Side-chain edits in a nanobody designed against HypA

The target is the hydrogenase maturation factor HypA: MHEISLMAEVIQLVSEDAKLKGINKIEKIELTVGDLSNVLHDALELAFIYFKEEGLVSENATLHINREKASALCMTCKNIFEPDYRIAFCPECKTPSSRMISGESFMVNSYEGSE

The starting nanobody, numbered sequentially along its chain: QVQLVETGGGLVQPGGSLRLSCTASGYTISDYNNNWVRQAPGKGLEWLSGISGDHGLRFYVDSVKGRFTISRDNAKNTLYLQMNSLQPDDTAVYFCARSNGFWMSIDGMDYWGQGTQVTVSS

Predicted complex (target, then binder):
């Protein structure tokens, strides 16, 4: 149910913007979803199908999900690495003194529609 | 007693950067949609960006996409706007605003900060 409420928010946001632009049918939604966002791609796809069947987007509408890879910067040695968890241990320094540079995004990149 | 307080505005040269902060009290920012809105001299209010409460879903108006980044720190109950590549037409009073419902419409915003002035000039 988490991804259903999330998809409802996405469609609401897109529909609000589309209405302001005179776009009546949503045909495509493009999202960016980071590895660390706690959002499951397959569950988002299922939620999209649910709302498509409910008529909130075009019956032929598509969902495209761009993956944002997680990366972190060690504040000690400046190594950039892919973290295993939200706690970013530097593989060189073996310290948790790191910060995330990417992987936490969740955003609507774009959408397309027809008048 | 919901209150929003913006800080971080100022004078910056074209191409420069600023980071705005909006500290919320009287509510938890992750429970609501929160937004940045600006008003240029002699113009109406322009919605710039929003971040949703539950999942941190972010969206930007086309004119700031790629230059501005909305974020938040839930532990500090603070909303941020990182503004890069600033140009003179970014000169405006910048407000943070909470929405309860639809969040791209100015009419859907129930609480506003006092605003912070950003001036981009040589």
């Amino acid at each position: 149910m988490h991804e259903i409420s999330l998809m409802a928010e996405v469609i609401q946001l897109v529909s609000e913007d589309a209405k302001l632009k005179g776009i009546n049918k949503i045909e495509k939604i493009e999202l960016t979803v980071g590895d660390l966002s706690n959002v499951l791609h397959d569950a988002l796809e299922l939620a999209f199908i649910y709302f498509k069947e409910e008529g909130l987007v075009s019956e032929n509408a598509t969902l495209h999900i761009n993956r944002e890879k997680a990366s972190a910067l060690c504040m000690t040695c400046k190594n950039i690495f892919e973290p295993d968890y939200r706690i970013a241990f530097c593989p060189e320094c073996k310290t948790p003194s790191s910060r995330m540079i990417s992987g936490e995004s969740f955003m609507v990149n774009s959408y397309e529609g027809s008048e | 007693q919901v209150q929003l307080v913006e800080t971080g505005g100022g004078l910056v040269q074209p191409g420069g950067s600023l980071r705005l902060s909006c500290t919320a009290s009287g509510y938890t920012i992750s429970d609501y949609n929160n937004n940045w809105v600006r008003q240029a001299p002699g113009k109406g209010l322009e919605w710039l960006s929003g971040i949703s409460g539950d999942h941190g879903l972010r969206f930007y108006v086309d004119s700031v996409k790629g230059r501005f980044t909305i974020s938040r720190d839930n532990a500090k109950n603070t909303l941020y706007l990182q503004m890069n590549s600033l140009q003179p037409d970014d000169t405006a009073v910048y407000f943070c605003a909470r929405s309860n419902g639809f969040w791209m419409s100015i009419d859907g915003m129930d609480y506003w900060g006092q605003g912070t002035q950003v001036t981009v000039s040589s």

All structures and binding outcomes here are computed predictions, and none comes from an experiment.

Design 1. Two edits are made in the binder's CDR2, serine 52 to arginine and arginine 58 to lysine. According to the structural model, they greatly decrease binding relative to the reference, the best design so far, which here is the starting nanobody. In the reference, Ser52 hydrogen bonds to target Glu9, while Arg58 hydrogen bonds to target Ser105 and pairs its backbone with those of target Phe106 and Val108. The variant has no reliable pose, so its contacts are unknown, and this comparison alone cannot separate the edits.

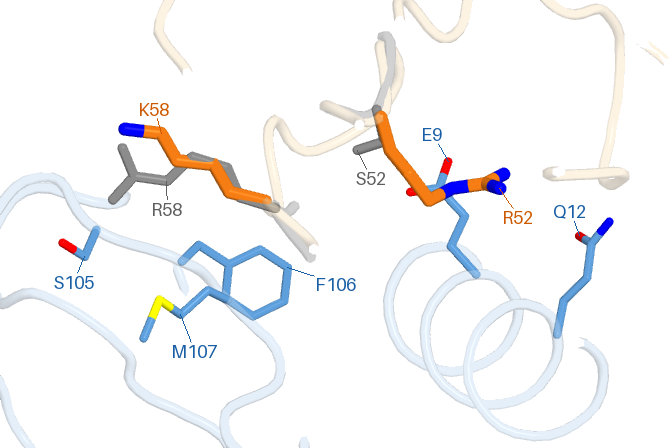
Serine 52 to arginine and arginine 58 to lysine, laid onto the reference pose, with old side chains gray, new ones orange and target Glu9, Gln12, Ser105, Phe106 and Met107 blue. These views use one predicted model apiece and draw its polar contacts as dashes; only those that persist from model to model count as bonds in the text.

Design 2. Editing phenylalanine 59 to glutamine in CDR2 is predicted to weaken binding. Phe59 rests against the target's helical Leu13 and Asp17 and its strand residue Val108, bridging two structural elements. The model cannot place the variant with confidence, but a polar amide is plausibly a poor partner for leucine and valine. Phe59 stays.

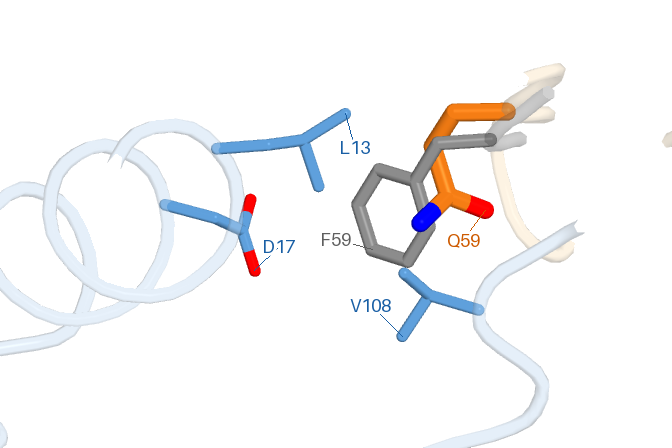
Phenylalanine 59 to glutamine, with target Leu13, Asp17 and Val108.

Design 3. The histidine 55 to tyrosine variant is expected to show weaker binding than the reference. His55, in CDR2, lies against Leu6 of the target helix, and no dependable pose emerges with tyrosine there. The larger ring may fit badly in the space that suits an imidazole, although there are no new contacts to confirm this. The edit is dropped.

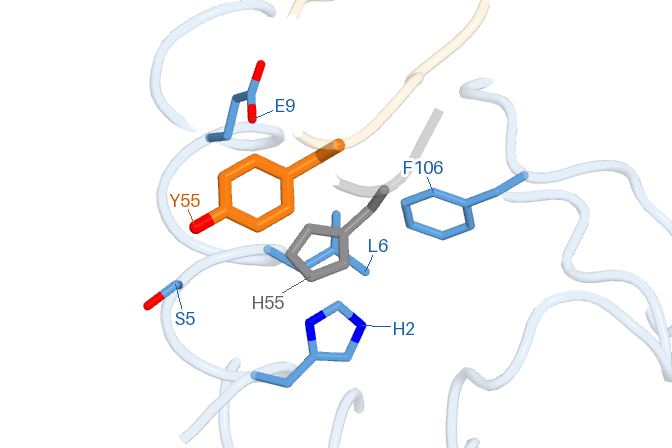
Histidine 55 to tyrosine, with target His2, Ser5, Leu6, Glu9 and Phe106.

Design 4. Serine 52 to arginine with phenylalanine 59 to lysine, set against the reference, leaves a large advantage in predicted binding to the reference. The edits replace the hydroxyl that bonds to target Glu9 and the ring that covers target Leu13 and Val108, and the resulting pose is uncertain. Positive charges might seem well matched to target Glu9 and Asp17, but a salt bridge needs room and suitable geometry, and charge is costly to bury against nonpolar residues. Neither edit is kept.

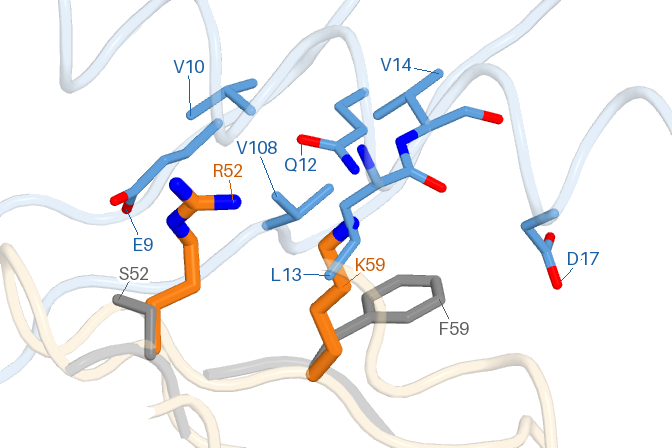
Serine 52 to arginine and phenylalanine 59 to lysine, laid onto the reference pose near target Glu9, Leu13, Asp17 and Val108.

Design 5. After the edit of phenylalanine 59 to methionine, the binder's predicted affinity is about equal to that of the reference. Met59 keeps the contacts with target Leu13, Asp17 and Val108 and also reaches target Tyr111. Taken with the glutamine result, this suggests that the position needs hydrophobic bulk more than it needs a ring. The added contact brings no clear benefit, and the reference keeps Phe59.

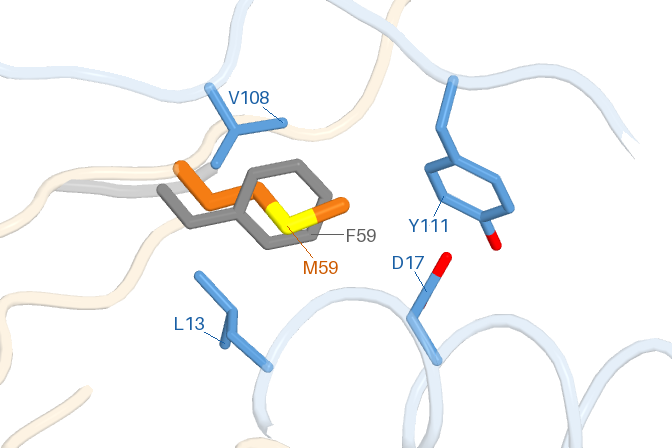
Phenylalanine 59 to methionine, with target Leu13, Asp17, Val108 and Tyr111.

Design 6. With serine 52 to leucine and, in CDR3, methionine 104 to valine, the modelled interface is likely far worse than that of the reference. Leucine cannot make serine's hydrogen bond to target Glu9, and valine has less reach than Met104, which touches target Leu13 and Asp17. Either change could matter, and there is no trustworthy pose to examine. Both edits are discarded.

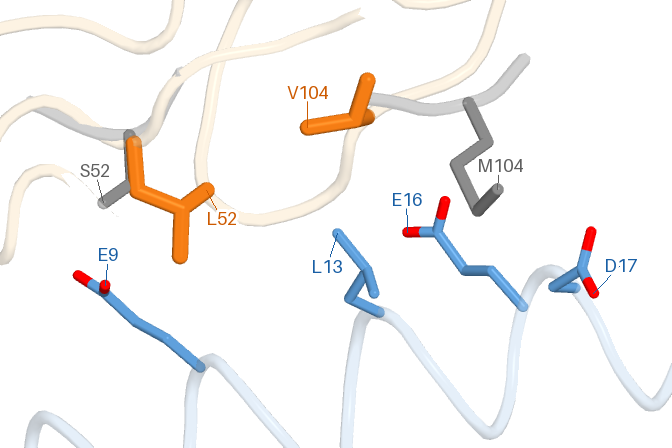
Serine 52 to leucine and methionine 104 to valine, laid onto the reference pose near target Glu9, Leu13, Glu16 and Asp17.

Design 7. According to the structural model, arginine 58 to lysine alone leaves binding essentially unaffected. Lys58 loses the hydrogen bond to target Ser105, keeps the backbone pairing with target Phe106 and Val108, and lies against target Met107. Binder His55 also gains a backbone hydrogen bond to target Glu9. The reference is unchanged, but the tolerance of lysine points to Arg52 as the likely cause of the loss in design 1.

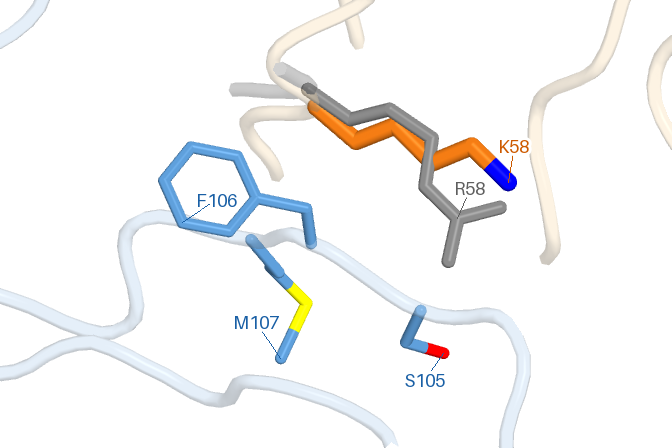
Arginine 58 to lysine, with target Ser105, Phe106 and Met107.

Design 8. Editing arginine 58 to methionine strengthens predicted binding. Met58 gives up the hydrogen bond to target Ser105, retains the backbone pairing and contacts target Met107. Lysine makes the same contacts without a gain, so contacts alone do not explain the result. One reasonable inference is that an uncharged side chain sits more comfortably against the target's methionine than a charged one does. This design becomes the reference.

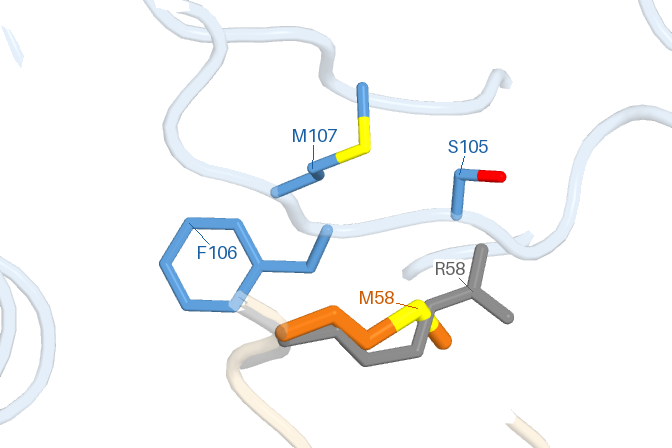
Arginine 58 to methionine, with target Ser105, Phe106 and Met107.

Design 9. The variant with phenylalanine 102 to tyrosine and methionine 104 to isoleucine, both in CDR3, is expected to bind more strongly than the reference. Phe102 lies against target Glu16 and Leu20, whereas Tyr102 only grazes Glu16. Ile104 keeps methionine's contacts with target Leu13, Glu16 and Asp17 and adds Leu20, while binder Met58 gains a contact with target Ser105. The branched, less flexible isoleucine may fit the helix surface better, but neither edit can be credited separately. Both join Met58 in the new reference.

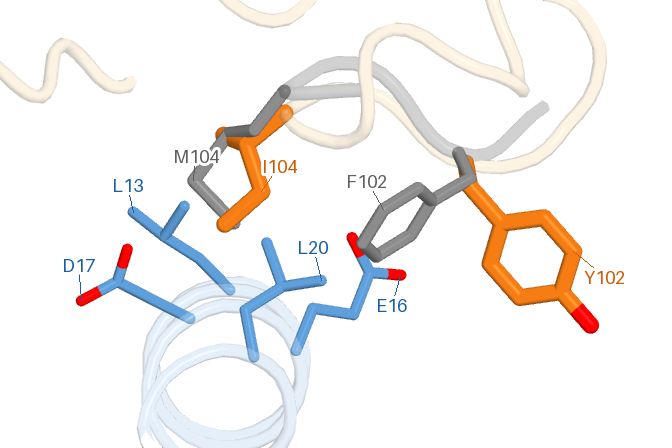
Phenylalanine 102 to tyrosine and methionine 104 to isoleucine, with target Leu13, Glu16, Asp17 and Leu20.

Design 10. When serine 52 to tyrosine with histidine 55 to valine is compared with the reference, predicted binding heavily favors the reference. There, Ser52 bonds to target Glu9, and His55 hydrogen bonds to target Ser5 while nestling among Ser5, Leu6, Glu9 and Phe106. The variant cannot be placed reliably. Tyrosine probably crowds a site suited to serine, and valine has no polar group to stand in for histidine's, though their shares of the loss are unknown. Neither is carried forward.

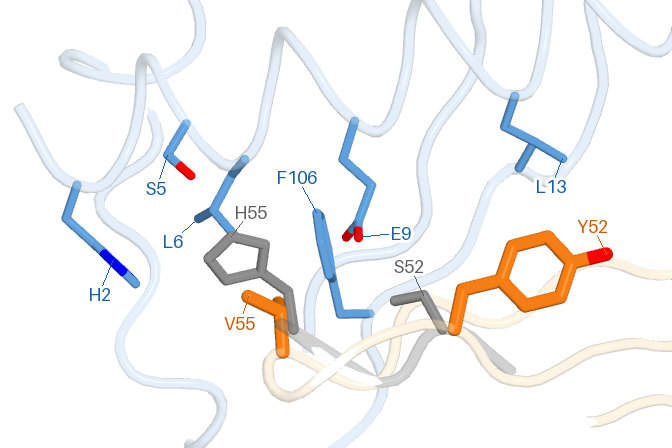
Serine 52 to tyrosine and histidine 55 to valine, laid onto the reference pose near target Ser5, Leu6, Glu9, Leu13 and Phe106.

Design 11. After methionine 58 to leucine and isoleucine 104 to phenylalanine, the binder is predicted to lose affinity. Leu58 keeps the backbone pairing and the contact with target Met107 but no longer reaches target Ser105. Phe104 touches only target Leu13, giving up Glu16, Asp17 and Leu20. Elsewhere, binder Leu57 loses target Leu13 and Met107, and binder Phe59 loses target Asp17, although binder His55 gains a backbone hydrogen bond to target Glu9. Both edits preserve hydrophobicity, so the thinner packing suggests a problem of shape. The reference stands.

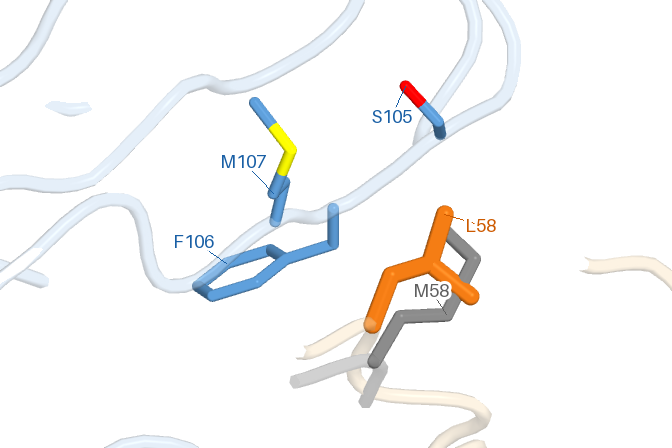
Methionine 58 to leucine, with target Ser105, Phe106 and Met107.

Design 12. For tryptophan 103 to threonine in CDR3, the modelled interface is likely about as good as that of the reference. Trp103 leans on target Leu13, whereas Thr103 hydrogen bonds to target Glu16. Binder Asp62 gains a salt bridge with target Lys21, binder Tyr102 meets target Glu9, and binder Ile104 adds a backbone hydrogen bond to target Glu16. Binder Asp54 is no longer close to target Glu9, and binder Leu57 loses target Val108. The polar gains may simply offset the lost nonpolar packing, and Trp103 is retained.

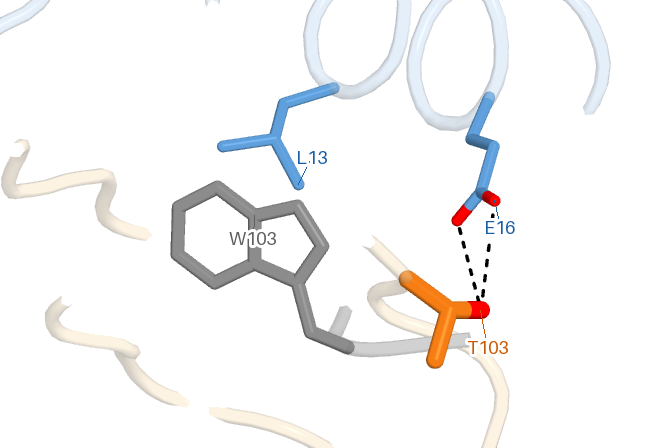
Tryptophan 103 to threonine, with target Leu13 and Glu16.

Design 13. According to the structural model, aspartate 54 to serine in CDR2 increases binding. Asp54 holds a negative charge near the negative charge of target Glu9, while the neutral Ser54 makes only marginal contact with it. The gain therefore probably comes from relieving repulsion, which can improve an interface without any new bond at the edited position. Ser54 is carried into the new reference.

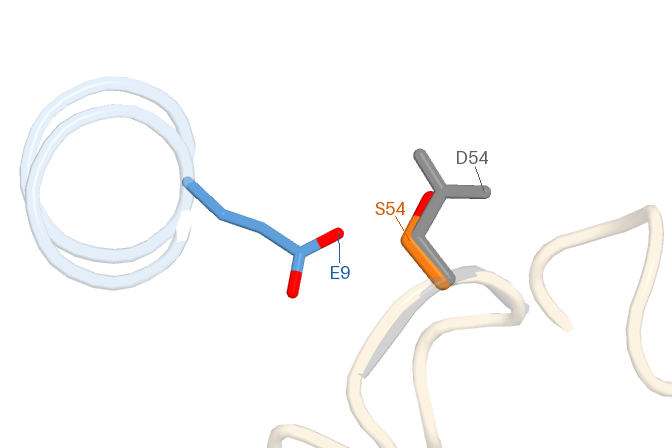
Aspartate 54 to serine, with target Glu9.

Design 14. Editing leucine 57 to threonine and isoleucine 104 to leucine greatly weakens predicted binding. Leu57, in CDR2, spans target Glu9, Val10 and Leu13 on the helix and Phe106, Met107 and Val108 on the strand. Thr57 hydrogen bonds to target Glu9 but packs only against Leu13 and Phe106. Leu104 keeps target Asp17 while losing Glu16 and Leu20, and binder His55 loses target Phe106. The new hydrogen bond apparently cannot repay the packing lost across both loops, and the edits are dropped.

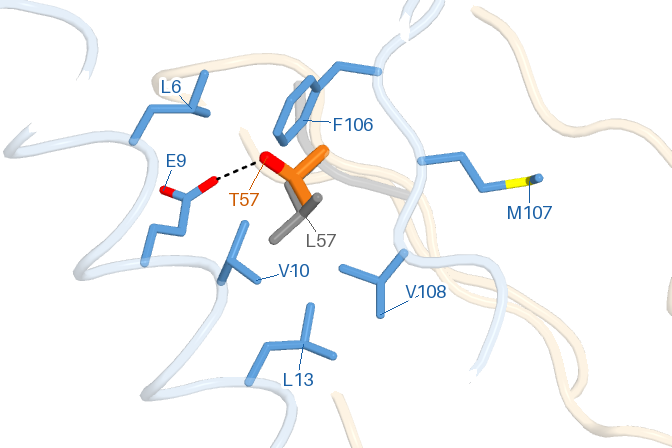
Leucine 57 to threonine, with target Glu9, Val10, Leu13, Phe106, Met107 and Val108.

Design 15. The variant with serine 52 to alanine and phenylalanine 59 to tyrosine is expected to bind far more weakly than the reference. Alanine removes the hydroxyl that bonds to target Glu9, and tyrosine adds one to the ring lying against target Leu13, Asp17 and Val108. The model finds no convincing pose, so the cause could be the missing bond, an awkwardly buried hydroxyl, or both. Chemically modest edits can be costly, and the reference keeps both original residues.

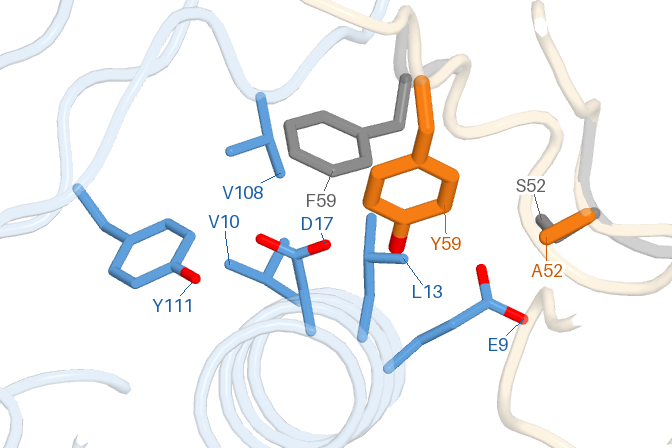
Serine 52 to alanine and phenylalanine 59 to tyrosine, laid onto the reference pose near target Glu9, Leu13, Asp17, Val108 and Tyr111.

Design 16. Histidine 55 to arginine with glycine 101 to alanine, set against the reference, gives the reference a wide lead in predicted binding. His55 now hydrogen bonds to target Ser5 and Glu9 and also contacts Leu6 and Phe106, while Gly101 in CDR3 just brushes target Gln12 and Glu16. The variant's placement is uncertain. Arginine may be too long for histidine's niche, or alanine may restrict a loop shape that glycine allows. Neither edit is adopted.

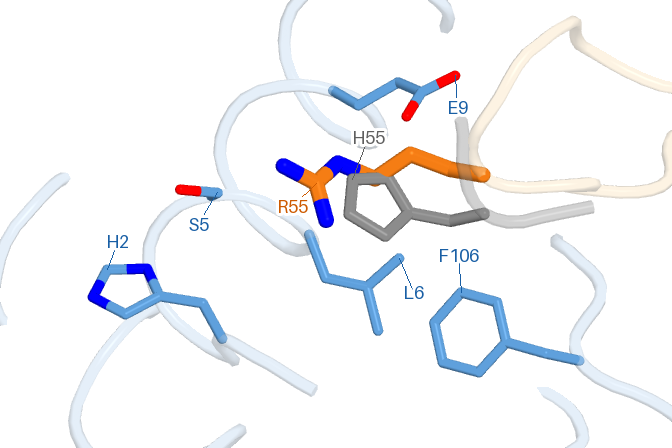
Histidine 55 to arginine, with target His2, Ser5, Leu6, Glu9 and Phe106.

Design 17. After leucine 57 to tyrosine and isoleucine 104 to proline, the binder shows a large loss in predicted affinity. Leu57 sits between the target's helix and strand, and Ile104 covers target Glu16, Asp17 and Leu20. No reliable pose shows what their replacements do. Tyrosine could overfill the first site, and proline could distort CDR3 while covering less of the second. The reference is retained.

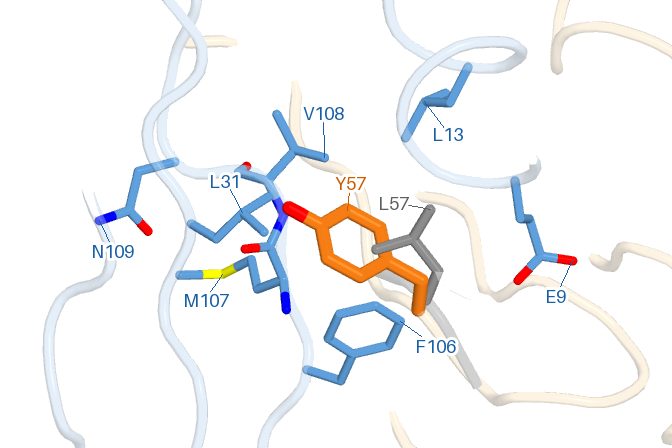
Leucine 57 to tyrosine, laid onto the reference pose near target Glu9, Leu13, Leu31, Phe106 and Val108.

The best design overall is design 13: QVQLVETGGGLVQPGGSLRLSCTASGYTISDYNNNWVRQAPGKGLEWLSGISGSHGLMFYVDSVKGRFTISRDNAKNTLYLQMNSLQPDDTAVYFCARSNGYWISIDGMDYWGQGTQVTVSS

It carries aspartate 54 to serine, arginine 58 to methionine, phenylalanine 102 to tyrosine and methionine 104 to isoleucine. Its predicted binding is far better than that of the starting nanobody, and its interface is modelled with moderate confidence.

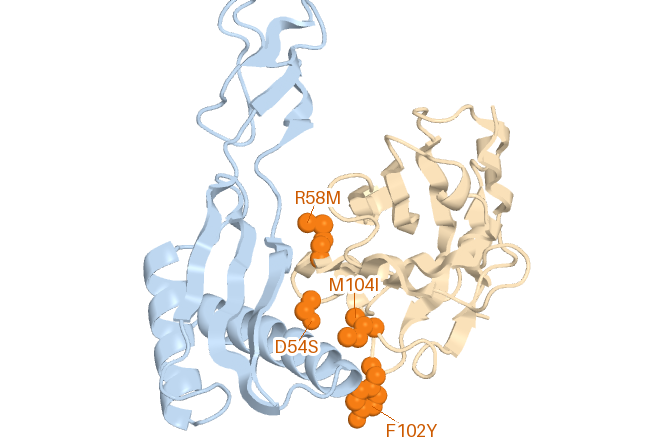
The whole final complex, with the target pale blue, the binder pale orange and the side chains that differ from the start as orange spheres.

Against HypA, the predictions favor a binder whose CDR2 pairs with the target strand and packs against the neighboring helix. The backbone of binder residue 58 bonds to target Phe106 and Val108, and its side chain does better as methionine than as arginine or lysine. Binder Tyr60 and Lys65 extend this contact to target Met107 and the backbone of Asn109. The nonpolar surface around target Leu13 and Val108 is well served by leucine at binder position 57 and phenylalanine or methionine at 59. Near target Glu9, the favored binder residues are compact and polar: Ser52 and His55 for hydrogen bonds, and an uncharged Ser54. In CDR3, Tyr102 and Ile104 are favored as a pair, with the isoleucine reaching target Leu20, and position 103 accepts tryptophan or threonine.

The predictions argue against a negative charge at binder position 54, tyrosine at 55 and glutamine at 59. Every design that replaces Ser52, Leu57 or Ile104 also fares worse, so these residues are best preserved, with the caution that each such replacement comes alongside a second edit.